The target is a Conserved Oligomeric Golgi complex subunit 6 C-terminal domain-containing protein from seed plants.

Target sequence: MHISTLVDREVESILERCGMLNKVSYIRNHLKKHSQSEIVLKEEFDLSKPLAEVEEMSLSSVSESLKFFFGLVAGSEGALPEFQQLQVPQLRTEVCSRVSRVLAESYELVYNAVLDPENGYLEPKTVLRHSPDQIRTILGI

Starting nanobody, numbered sequentially along the chain: EVQLVESGGGLVQTGDSLRLSCAASGSLSILNDVAWFRQAPGKQRELVARVLFFNRIDYADFAKVRFTISRDTAKQTVYLQMSSLRPEDTAVYYCAVDLYSNTYWGQGTQVTVSS

Predicted starting complex, target first:
């Protein structure tokens, strides 16, 4: 099994469990709506309203997902992610590092979307307790 | 924010294989959409293949049997493996990546297939 496949599956699992997978998807589609993507055409995007007015992207929903995300990132000392079962320590460390980098990137997308005043979030710092750099530090990357 | 450099093009004969590479200087992940496009002389640029968010892969009809796109995030590289090449595959091949609000493009690599 390819290391990249293990990394991709673990990232998806973590983001789904904390409710971040859908939010990252909404943010990505929102960004493509405001630009002319040539890879994915915008005819399938619906969307005149600000991101904060989308129910899945409300400040309260984002806050709840980030609470779970921060708990997973900071509390993983007592939890064993699936890749911890790998028998080769160097491979286990490599997978963990790469998962952490994609998690930090995912957080940065949410962070920037919540801070962008065009997206309609009021008092965004009430839910953004960490900068992306702080998250990278916590993750050891 | 990202620079893309294609390589691997060249002059080949009908039936040959080529592997194109696209080196990215940015941080590619499964969160990004990546693609190969091509532009033959006098034609509009057309999608060849793409790897979308969480590794969904699509191919143009002309490519789905003969070409394979892949992404290696560890090497920050996107590949296009082309087999059974035909003269109509002659084109400049471009790598593309969607970051946030824009598509970023490489400079292209020429593929020429002689009969």
């Amino acid at each position: 099994m390819h290391i990249s496949t293990l990394v991709d599956r673990e990232v998806e699992s973590i983001l789904e469990r904390c409710g971040m997978l859908n939010k990252v998807s909404y943010i990505r589609n929102h960004l493509k709506k405001h630009s002319q993507s040539e890879i994915v055409l915008k005819e399938e995007f619906d969307l005149s309203k600000p991101l904060a007015e989308v129910e899945e992207m409300s400040l309260s929903s984002v806050s709840e997902s980030l609470k779970f995300f921060f708990g997973l990132v900071a509390g993983s000392e007592g939890a064993l992610p699936e890749f911890q079962q790998l028998q080769v320590p160097q491979l286990r460390t490599e997978v963990c590092s790469r998962v952490s980098r994609v998690l930090a990137e995912s957080y940065e997308l949410v962070y920037n979307a919540v801070l962008d005043p065009e997206n309609g979030y009021l008092e965004p710092k009430t839910v953004l307790r960490h900068s992306p750099d702080q998250i990278r530090t916590i993750l050891g990357i | 924010e990202v620079q893309l450099v294609e390589s691997g093009g060249g002059l080949v004969q009908t039936g040959d294989s080529l592997r194109l590479s696209c080196a990215a200087s940015g941080s590619l992940s499964i969160l990004n959409d990546v693609a190969w496009f091509r532009q033959a002389p006098g034609k509009q640029r057309e999608l060849v293949a793409r790897v979308l968010f969480f590794n969904r892969i699509d191919y143009a009809d002309f490519a789905k049997v003969r070409f394979t796109i892949s992404r290696d995030t560890a090497k920050q590289t996107v590949y296009l493996q082309m087999s059974s090449l035909r003269p109509e595959d002659t084109a400049v091949y471009y790598c593309a990546v969607d970051l946030y609000s824009n598509t970023y493009w490489g400079q292209g690599t020429q593929v020429t297939v002689s009969s």

Every structure and binding effect described here is a computed prediction, not a laboratory measurement.

The first variant changes the nanobody's serine 27 to tyrosine and aspartate 98 to asparagine. Ser27 has no regular partner, while Asp98, in CDR3, forms a salt bridge with target Lys32, hydrogen bonds to Ser37 and rests against Ile39. The variant scores below the starting design, which remains the parent sequence, the one on which new mutations are made. No reliable binding arrangement emerges. Losing the negative charge is a plausible cause, although the bulky tyrosine could also contribute.

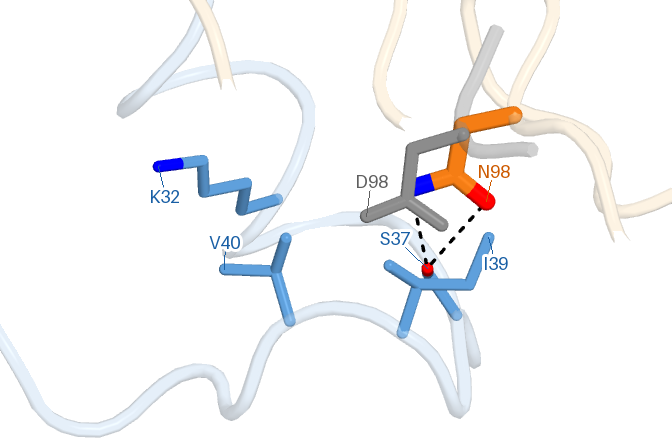
Aspartate 98 (gray) to asparagine (orange), with target Lys32, Ser37, Ile39 and Val40 in blue. Dashes in these pictures mark polar contacts in a single prediction; the discussion ignores those that don't recur across predictions.

In CDR1, serine 29 to alanine alters a residue that touches target Val102 and hydrogen bonds to Glu105. Predicted binding is reduced. Alanine only grazes Glu105, and since it is essentially serine without the hydroxyl, the missing hydrogen bond is the likely cost.

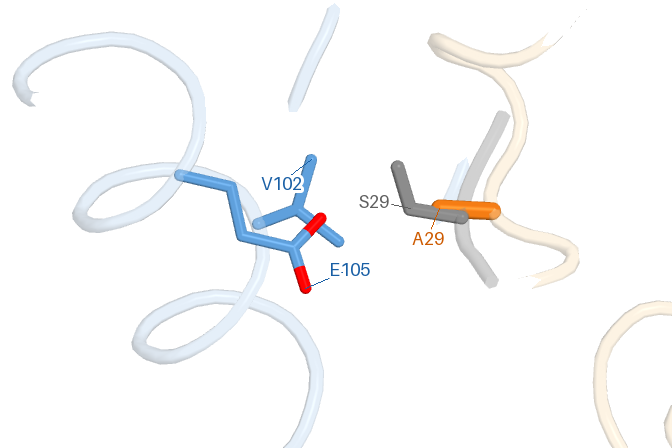
Serine 29 to alanine, beside target Val102 and Glu105.

Next come isoleucine 30 to tyrosine and tyrosine 100 to methionine. Ile30 lies against target Asp8 and Val11, and Tyr100 against target Leu31 and Leu109. This pair is predicted to bind worse than the parent sequence. Tyr30 reaches target Val7, Asp8 and Val102 and hydrogen bonds to Arg98, and binder Trp105 gains a hydrogen bond to target Glu38, but Met100 makes no lasting contact. The loss at position 100 may outweigh those additions.

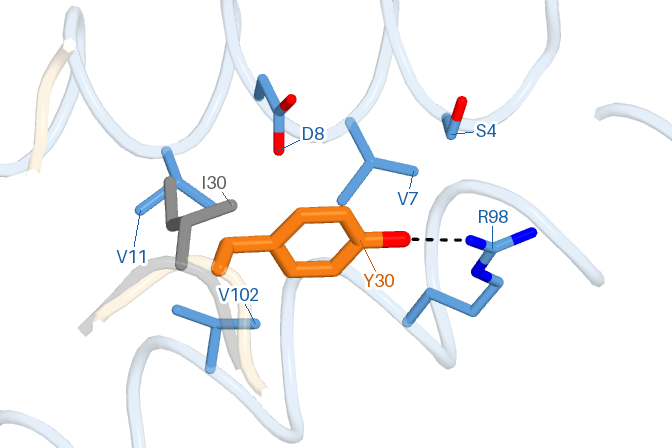
Isoleucine 30 to tyrosine, among target Val7, Asp8, Val11, Arg98 and Val102.

Leucine 31 to isoleucine is paired with serine 101 to threonine. The binder's Leu31 nestles against target Val102, Glu105 and Ser106 while its backbone hydrogen bonds to Arg28, and Ser101 makes a backbone hydrogen bond to target Ser35. The result scores below the parent sequence. Ile31 keeps Arg28 and Glu105 but loses Val102 and Ser106. Thr101 meets the target's Leu31, which binder Tyr100 no longer touches. Isoleucine branches closer to the backbone than leucine and may fit this surface less well.

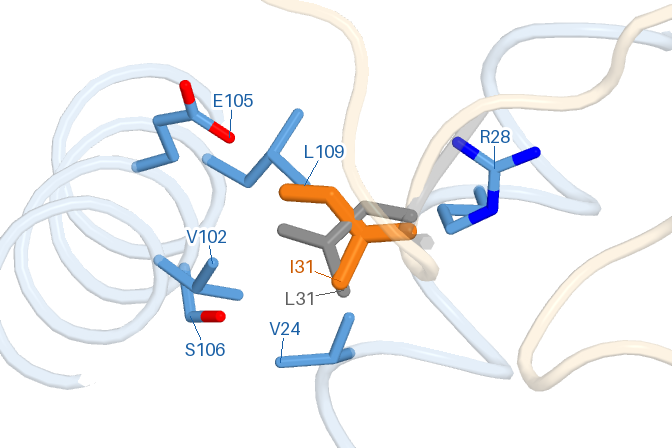
Leucine 31 to isoleucine, with target Arg28, Val102, Glu105 and Ser106.

Two CDR1 neighbors change together, aspartate 33 to glycine and valine 34 to tryptophan. Asp33 forms salt bridges with target Arg28 and Lys32, whereas Val34 only brushes target Ile39. Predicted binding is reduced, and the nanobody's placement becomes uncertain. Either mutation could be responsible: glycine removes the charge facing a basic patch, and tryptophan may be too large for valine's space.

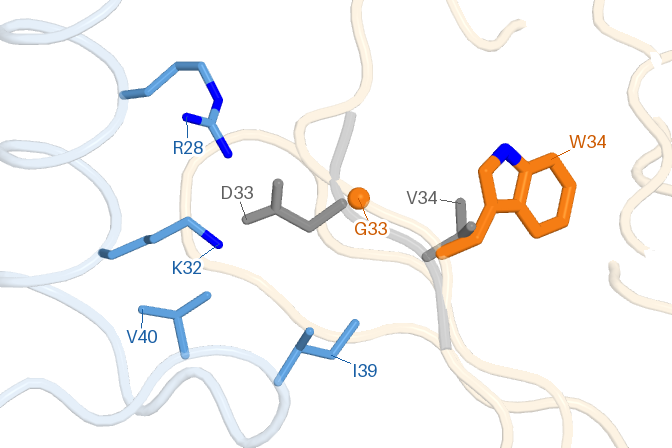
Aspartate 33 to glycine and valine 34 to tryptophan, overlaid on the parent's pose near target Arg28, Lys32 and Ile39.

Another CDR1 variant combines serine 29 to asparagine with asparagine 32 to lysine. Ser29 contacts target Val102 and hydrogen bonds to Glu105, a residue that binder Asn32 hardly reaches. Predicted binding is greatly improved, and this becomes the parent sequence. Asn29 preserves serine's contacts, the binder's new Lys32 forms a salt bridge with Glu105, and framework Thr73 gains a hydrogen bond to target Arg98. A long, positive side chain reaching the glutamate is an appealing explanation, though neither mutation is tested alone.

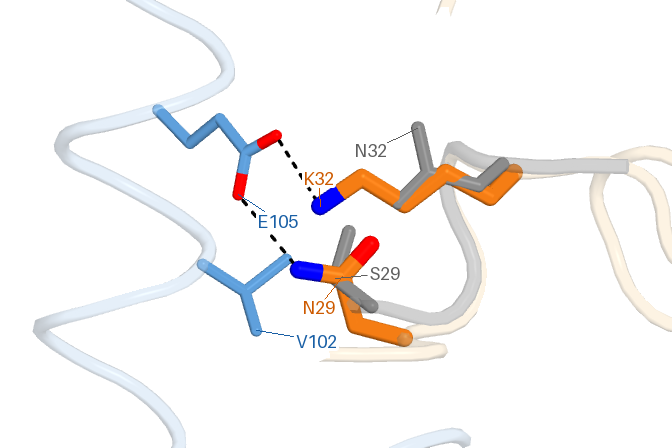
Serine 29 to asparagine and asparagine 32 to lysine, beside target Val102 and Glu105.

Valine 97 to leucine lengthens a CDR3 residue that skims target Ile39. Predicted binding is essentially unchanged, so valine stays. Leucine makes the same glancing contact, suggesting that the extra carbon adds little to the interface.

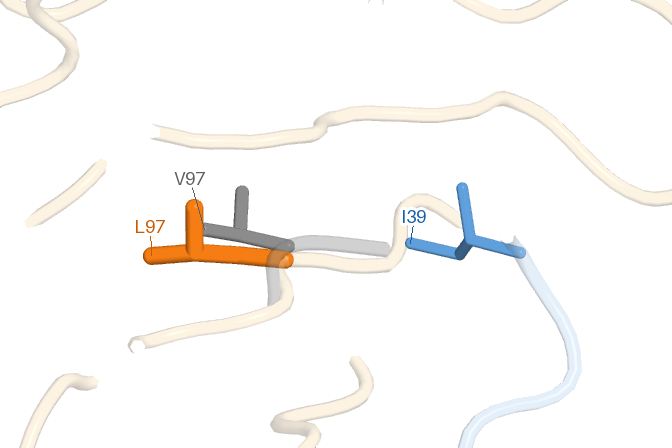
Valine 97 to leucine, near target Ile39.

In CDR2, phenylalanine 54 to isoleucine replaces a ring lying against target Glu12 and Leu21. The variant scores above the parent sequence and takes its place. Ile54 keeps the same partners, and the binder's neighboring Phe53 now also contacts Leu21. The smaller hydrophobic side chain may let the loop settle more snugly against the target's helices.

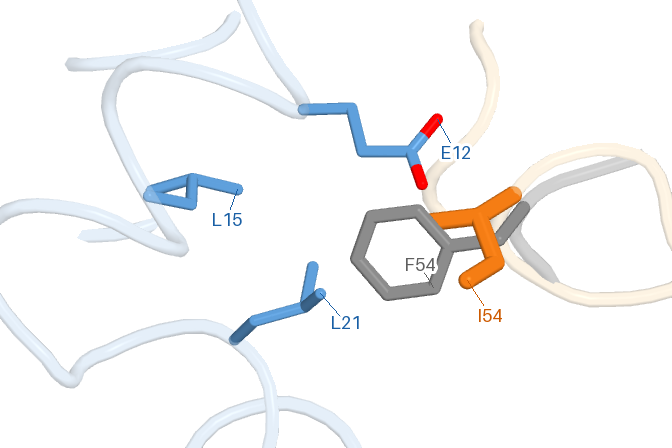
Phenylalanine 54 to isoleucine, with target Glu12, Leu15 and Leu21.

The next mutations are leucine 31 to phenylalanine and aspartate 33 to asparagine. Binder Leu31 sits against target Val102, Glu105 and Ser106, and Asp33 pairs with target Arg28 and Lys32. This variant is predicted to bind far worse, with no dependable docking arrangement to inspect. The ring may crowd leucine's site, and neutral asparagine cannot form salt bridges, but their effects cannot be separated.

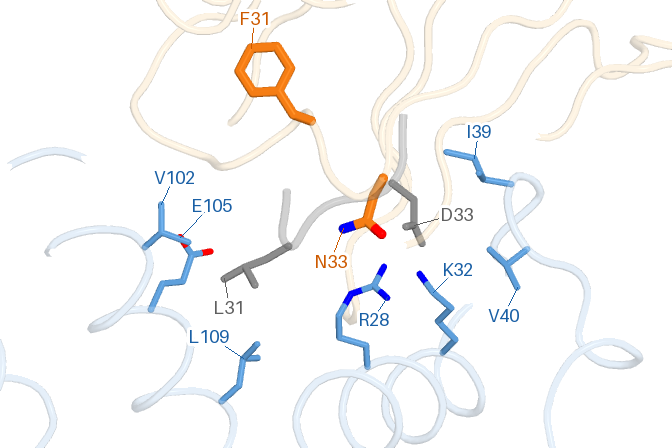
Leucine 31 to phenylalanine and aspartate 33 to asparagine, overlaid on the parent's pose near target Arg28, Lys32, Val102 and Glu105.

Isoleucine 54 to glycine revisits the side chain touching target Glu12 and Leu21. It scores below the parent sequence. Glycine loses Leu21 and scarcely reaches Glu12. Binder Ile30 picks up Glu12, while Tyr100 loses contact with target Arg28. Smaller is apparently useful at position 54 only while enough side chain remains to cover the target surface.

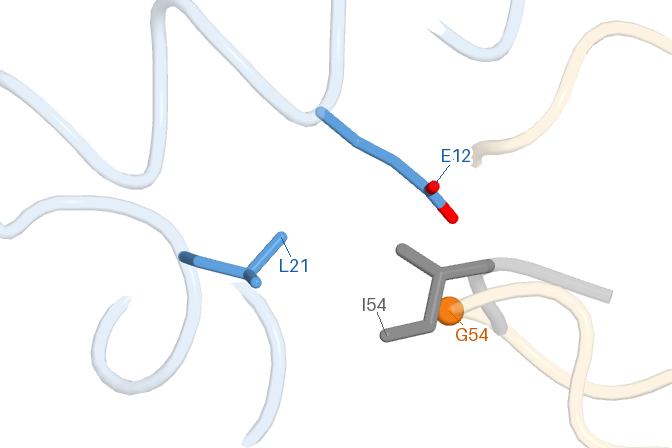
Isoleucine 54 to glycine, beside target Glu12 and Leu21.

Serine 101 to threonine now appears alone. In the current parent sequence, this serine only lightly touches target Leu31 and Ser35. Predicted binding is about the same, and the mutation is not kept. Threonine leans on the target's Leu31 and makes a backbone hydrogen bond to Ser35, but these closer contacts bring no clear benefit.

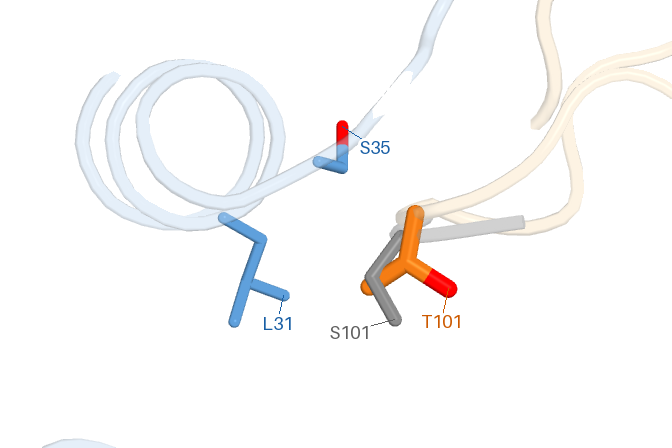
Serine 101 to threonine, with target Leu31 and Ser35.

Isoleucine 54 to phenylalanine is then combined with tyrosine 100 to phenylalanine. Ile54 contacts target Glu12 and Leu21, while Tyr100 lies against target Arg28, Leu31 and Leu109 and hydrogen bonds to Glu105. The combination is predicted to bind worse. Phe54 adds target Leu15, but Phe100 loses Arg28 and, lacking a hydroxyl, the bond to Glu105. Hydrogen bonds from binder Leu31 to target Arg28 and binder Asp72 to target Ser4 also disappear, as does Phe53's contact with target Leu21. Undoing the earlier gain at position 54 probably contributes, so the hydroxyl's own value remains uncertain.

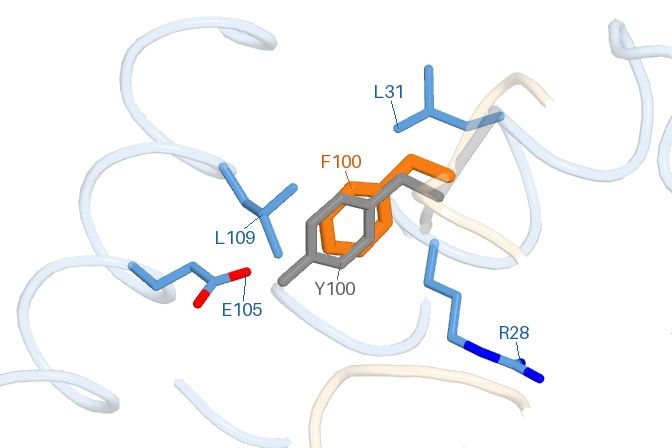
Tyrosine 100 to phenylalanine, among target Arg28, Leu31, Glu105 and Leu109.

A single mutation, tyrosine 100 to asparagine, changes that same residue spanning target Arg28, Leu31, Glu105 and Leu109. Predicted binding is reduced. Asn100 finds no consistent partner, much like methionine earlier. An aromatic ring seems to supply the reach and broad surface that this site needs.

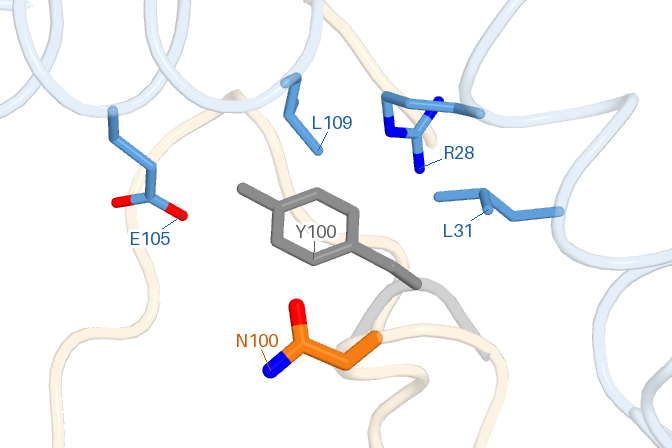
Tyrosine 100 to asparagine, with target Arg28, Leu31, Glu105 and Leu109.

Leucine 31 to proline comes with serine 101 to glycine. The leucine touches target Val102, Glu105 and Ser106 and bonds through its backbone to Arg28, while the serine grazes target Leu31 and Ser35. The variant scores far below the parent sequence and cannot be placed reliably on the target. Proline restricts the backbone and may distort CDR1, while glycine could loosen CDR3.

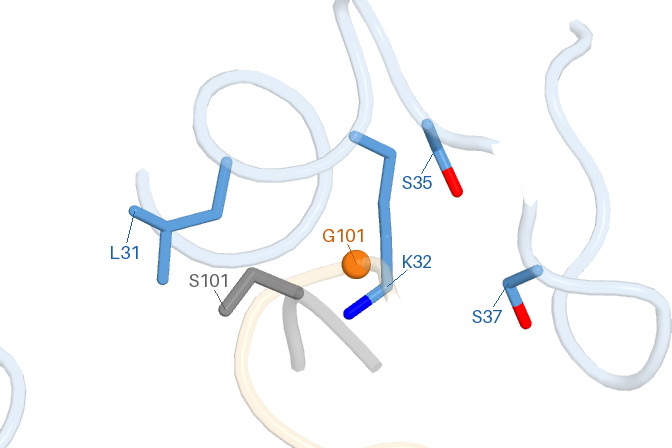
Serine 101 to glycine, near target Leu31, Lys32, Ser35 and Ser37.

Leucine 31 to isoleucine returns, this time with alanine 35 to glycine. The leucine again starts against target Val102, Glu105 and Ser106, and Ala35 touches target Ile39. Predicted binding is reduced. Ile31 gains target Val24 but once more gives up Val102 and Ser106, Gly35 hardly meets Ile39, and binder Tyr100 loses target Arg28. Poorer packing at either mutated site could account for the result.

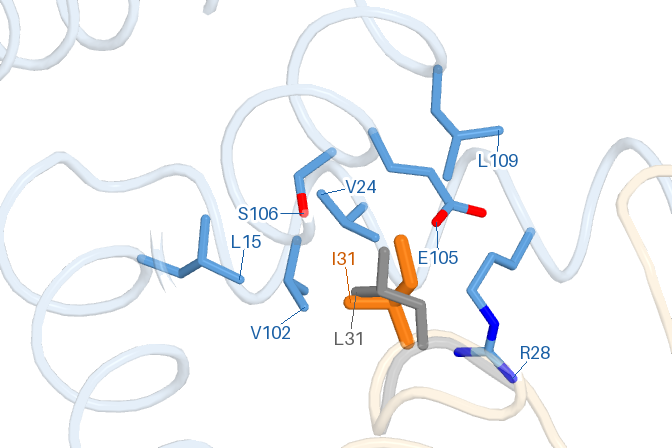
Leucine 31 to isoleucine, among target Val24, Arg28, Val102, Glu105 and Ser106.

Phenylalanine 53 to tyrosine is tried alongside serine 101 to threonine. Phe53 lies across target Leu21, Val24, Ser25 and Arg28, and Ser101 brushes target Leu31 and Ser35. This variant is predicted to bind better, and both mutations enter the parent sequence. Tyr53 retains the ring's contacts and adds a hydrogen bond to the backbone of Leu21, while Thr101 rests on target Leu31. Because threonine alone made little difference in the same background, the tyrosine hydroxyl is the likelier source of the gain.

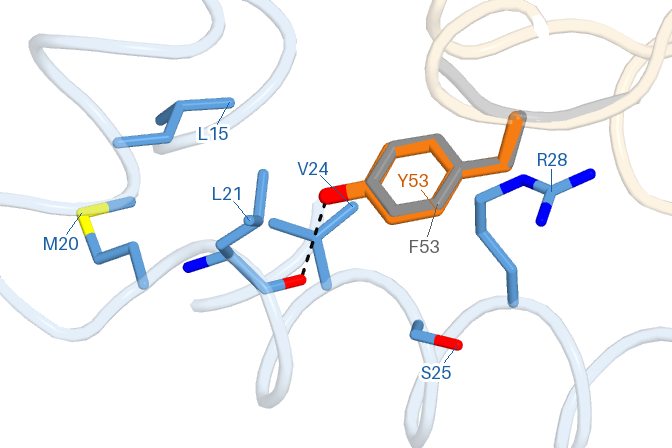
Phenylalanine 53 to tyrosine, beside target Leu21, Val24, Ser25 and Arg28.

The following variant carries leucine 31 to tyrosine and asparagine 55 to arginine. Binder Leu31 occupies its site by target Val102, Glu105 and Ser106, and Asn55 hydrogen bonds to target Asp8. Predicted binding is sharply reduced, and no convincing complex emerges. Arginine might seem suited to the acidic Asp8 and Glu12, but either larger side chain could disrupt the fit. Crowding at position 31 would be consistent with the earlier phenylalanine variant.

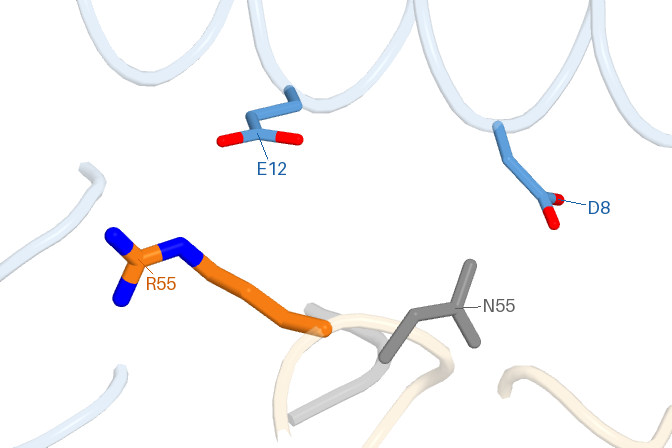
Asparagine 55 to arginine, overlaid on the parent's pose near target Asp8 and Glu12.

Isoleucine 54 to phenylalanine is also paired with isoleucine 57 to leucine. Ile54 touches target Glu12 and Leu21, while Ile57 has no persistent contact. The pair scores below the parent sequence. Leu57 stays out of the interface, and Phe54 adds target Val11 and Leu15, but framework Asp72, Thr73 and Ala74 lose their contacts with target Ser4 and Asp8. The larger ring may gain local packing at the expense of the fit nearby, although an effect of Leu57 cannot be excluded.

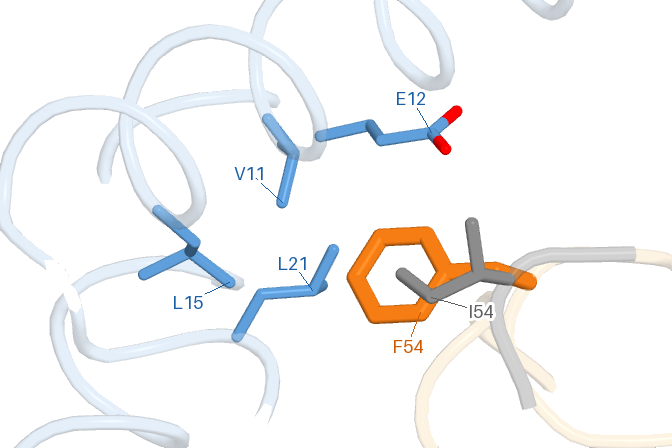
Isoleucine 54 to phenylalanine, with target Val11, Glu12, Leu15 and Leu21.

The best design overall carries serine 29 to asparagine, asparagine 32 to lysine, phenylalanine 53 to tyrosine, phenylalanine 54 to isoleucine and serine 101 to threonine. It is predicted to bind far better than the starting nanobody, with a confidently modelled interface.

Final sequence: EVQLVESGGGLVQTGDSLRLSCAASGSLNILKDVAWFRQAPGKQRELVARVLYINRIDYADFAKVRFTISRDTAKQTVYLQMSSLRPEDTAVYYCAVDLYTNTYWGQGTQVTVSS

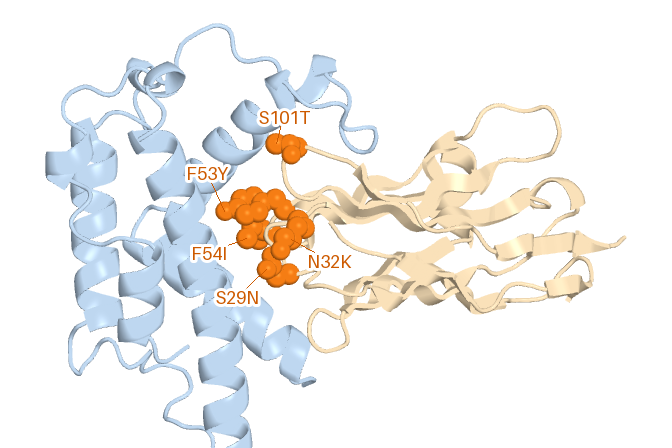
The final complex, with the target in pale blue, the nanobody in pale orange and the mutated side chains as orange spheres.

Against this target, the predictions favor a CDR1 that matches the charges opposite it. That means lysine at binder position 32 and a hydrogen bonding side chain at 29, both facing target Glu105, with aspartate at 33 facing target Arg28 and Lys32. Leucine is preferred at binder position 31. Every variant replacing it scores below its parent sequence, although each also carries a second mutation.

In CDR2, the predictions favor tyrosine at 53, lying along the helix and bonding to the backbone of target Leu21, and a medium-sized hydrophobic residue at 54, where isoleucine scores above both phenylalanine and glycine. In CDR3, they favor keeping Asp98 opposite target Lys32, and Tyr100 with its ring against target Leu31 and Leu109. Binder positions 97 and 101 tolerate the conservative mutations tried.

The modelled interface also draws on contacts that are less directly tested. Binder Ala35, Phe37, Arg50 and Ala96 surround the target's loop residue Ile39, binder Arg45 pairs with target Glu38, and Asn55 and framework residues 72 to 74 meet target Ser4 and Asp8.

The predictions argue against neutralizing the binder's aspartates at 33 and 98, putting an aromatic ring or proline at 31, or stripping away the polar group at 29, the side chain at 54 or the ring at 100. They favor modest changes that add a well-placed charge or hydrogen bond while preserving the surrounding fit.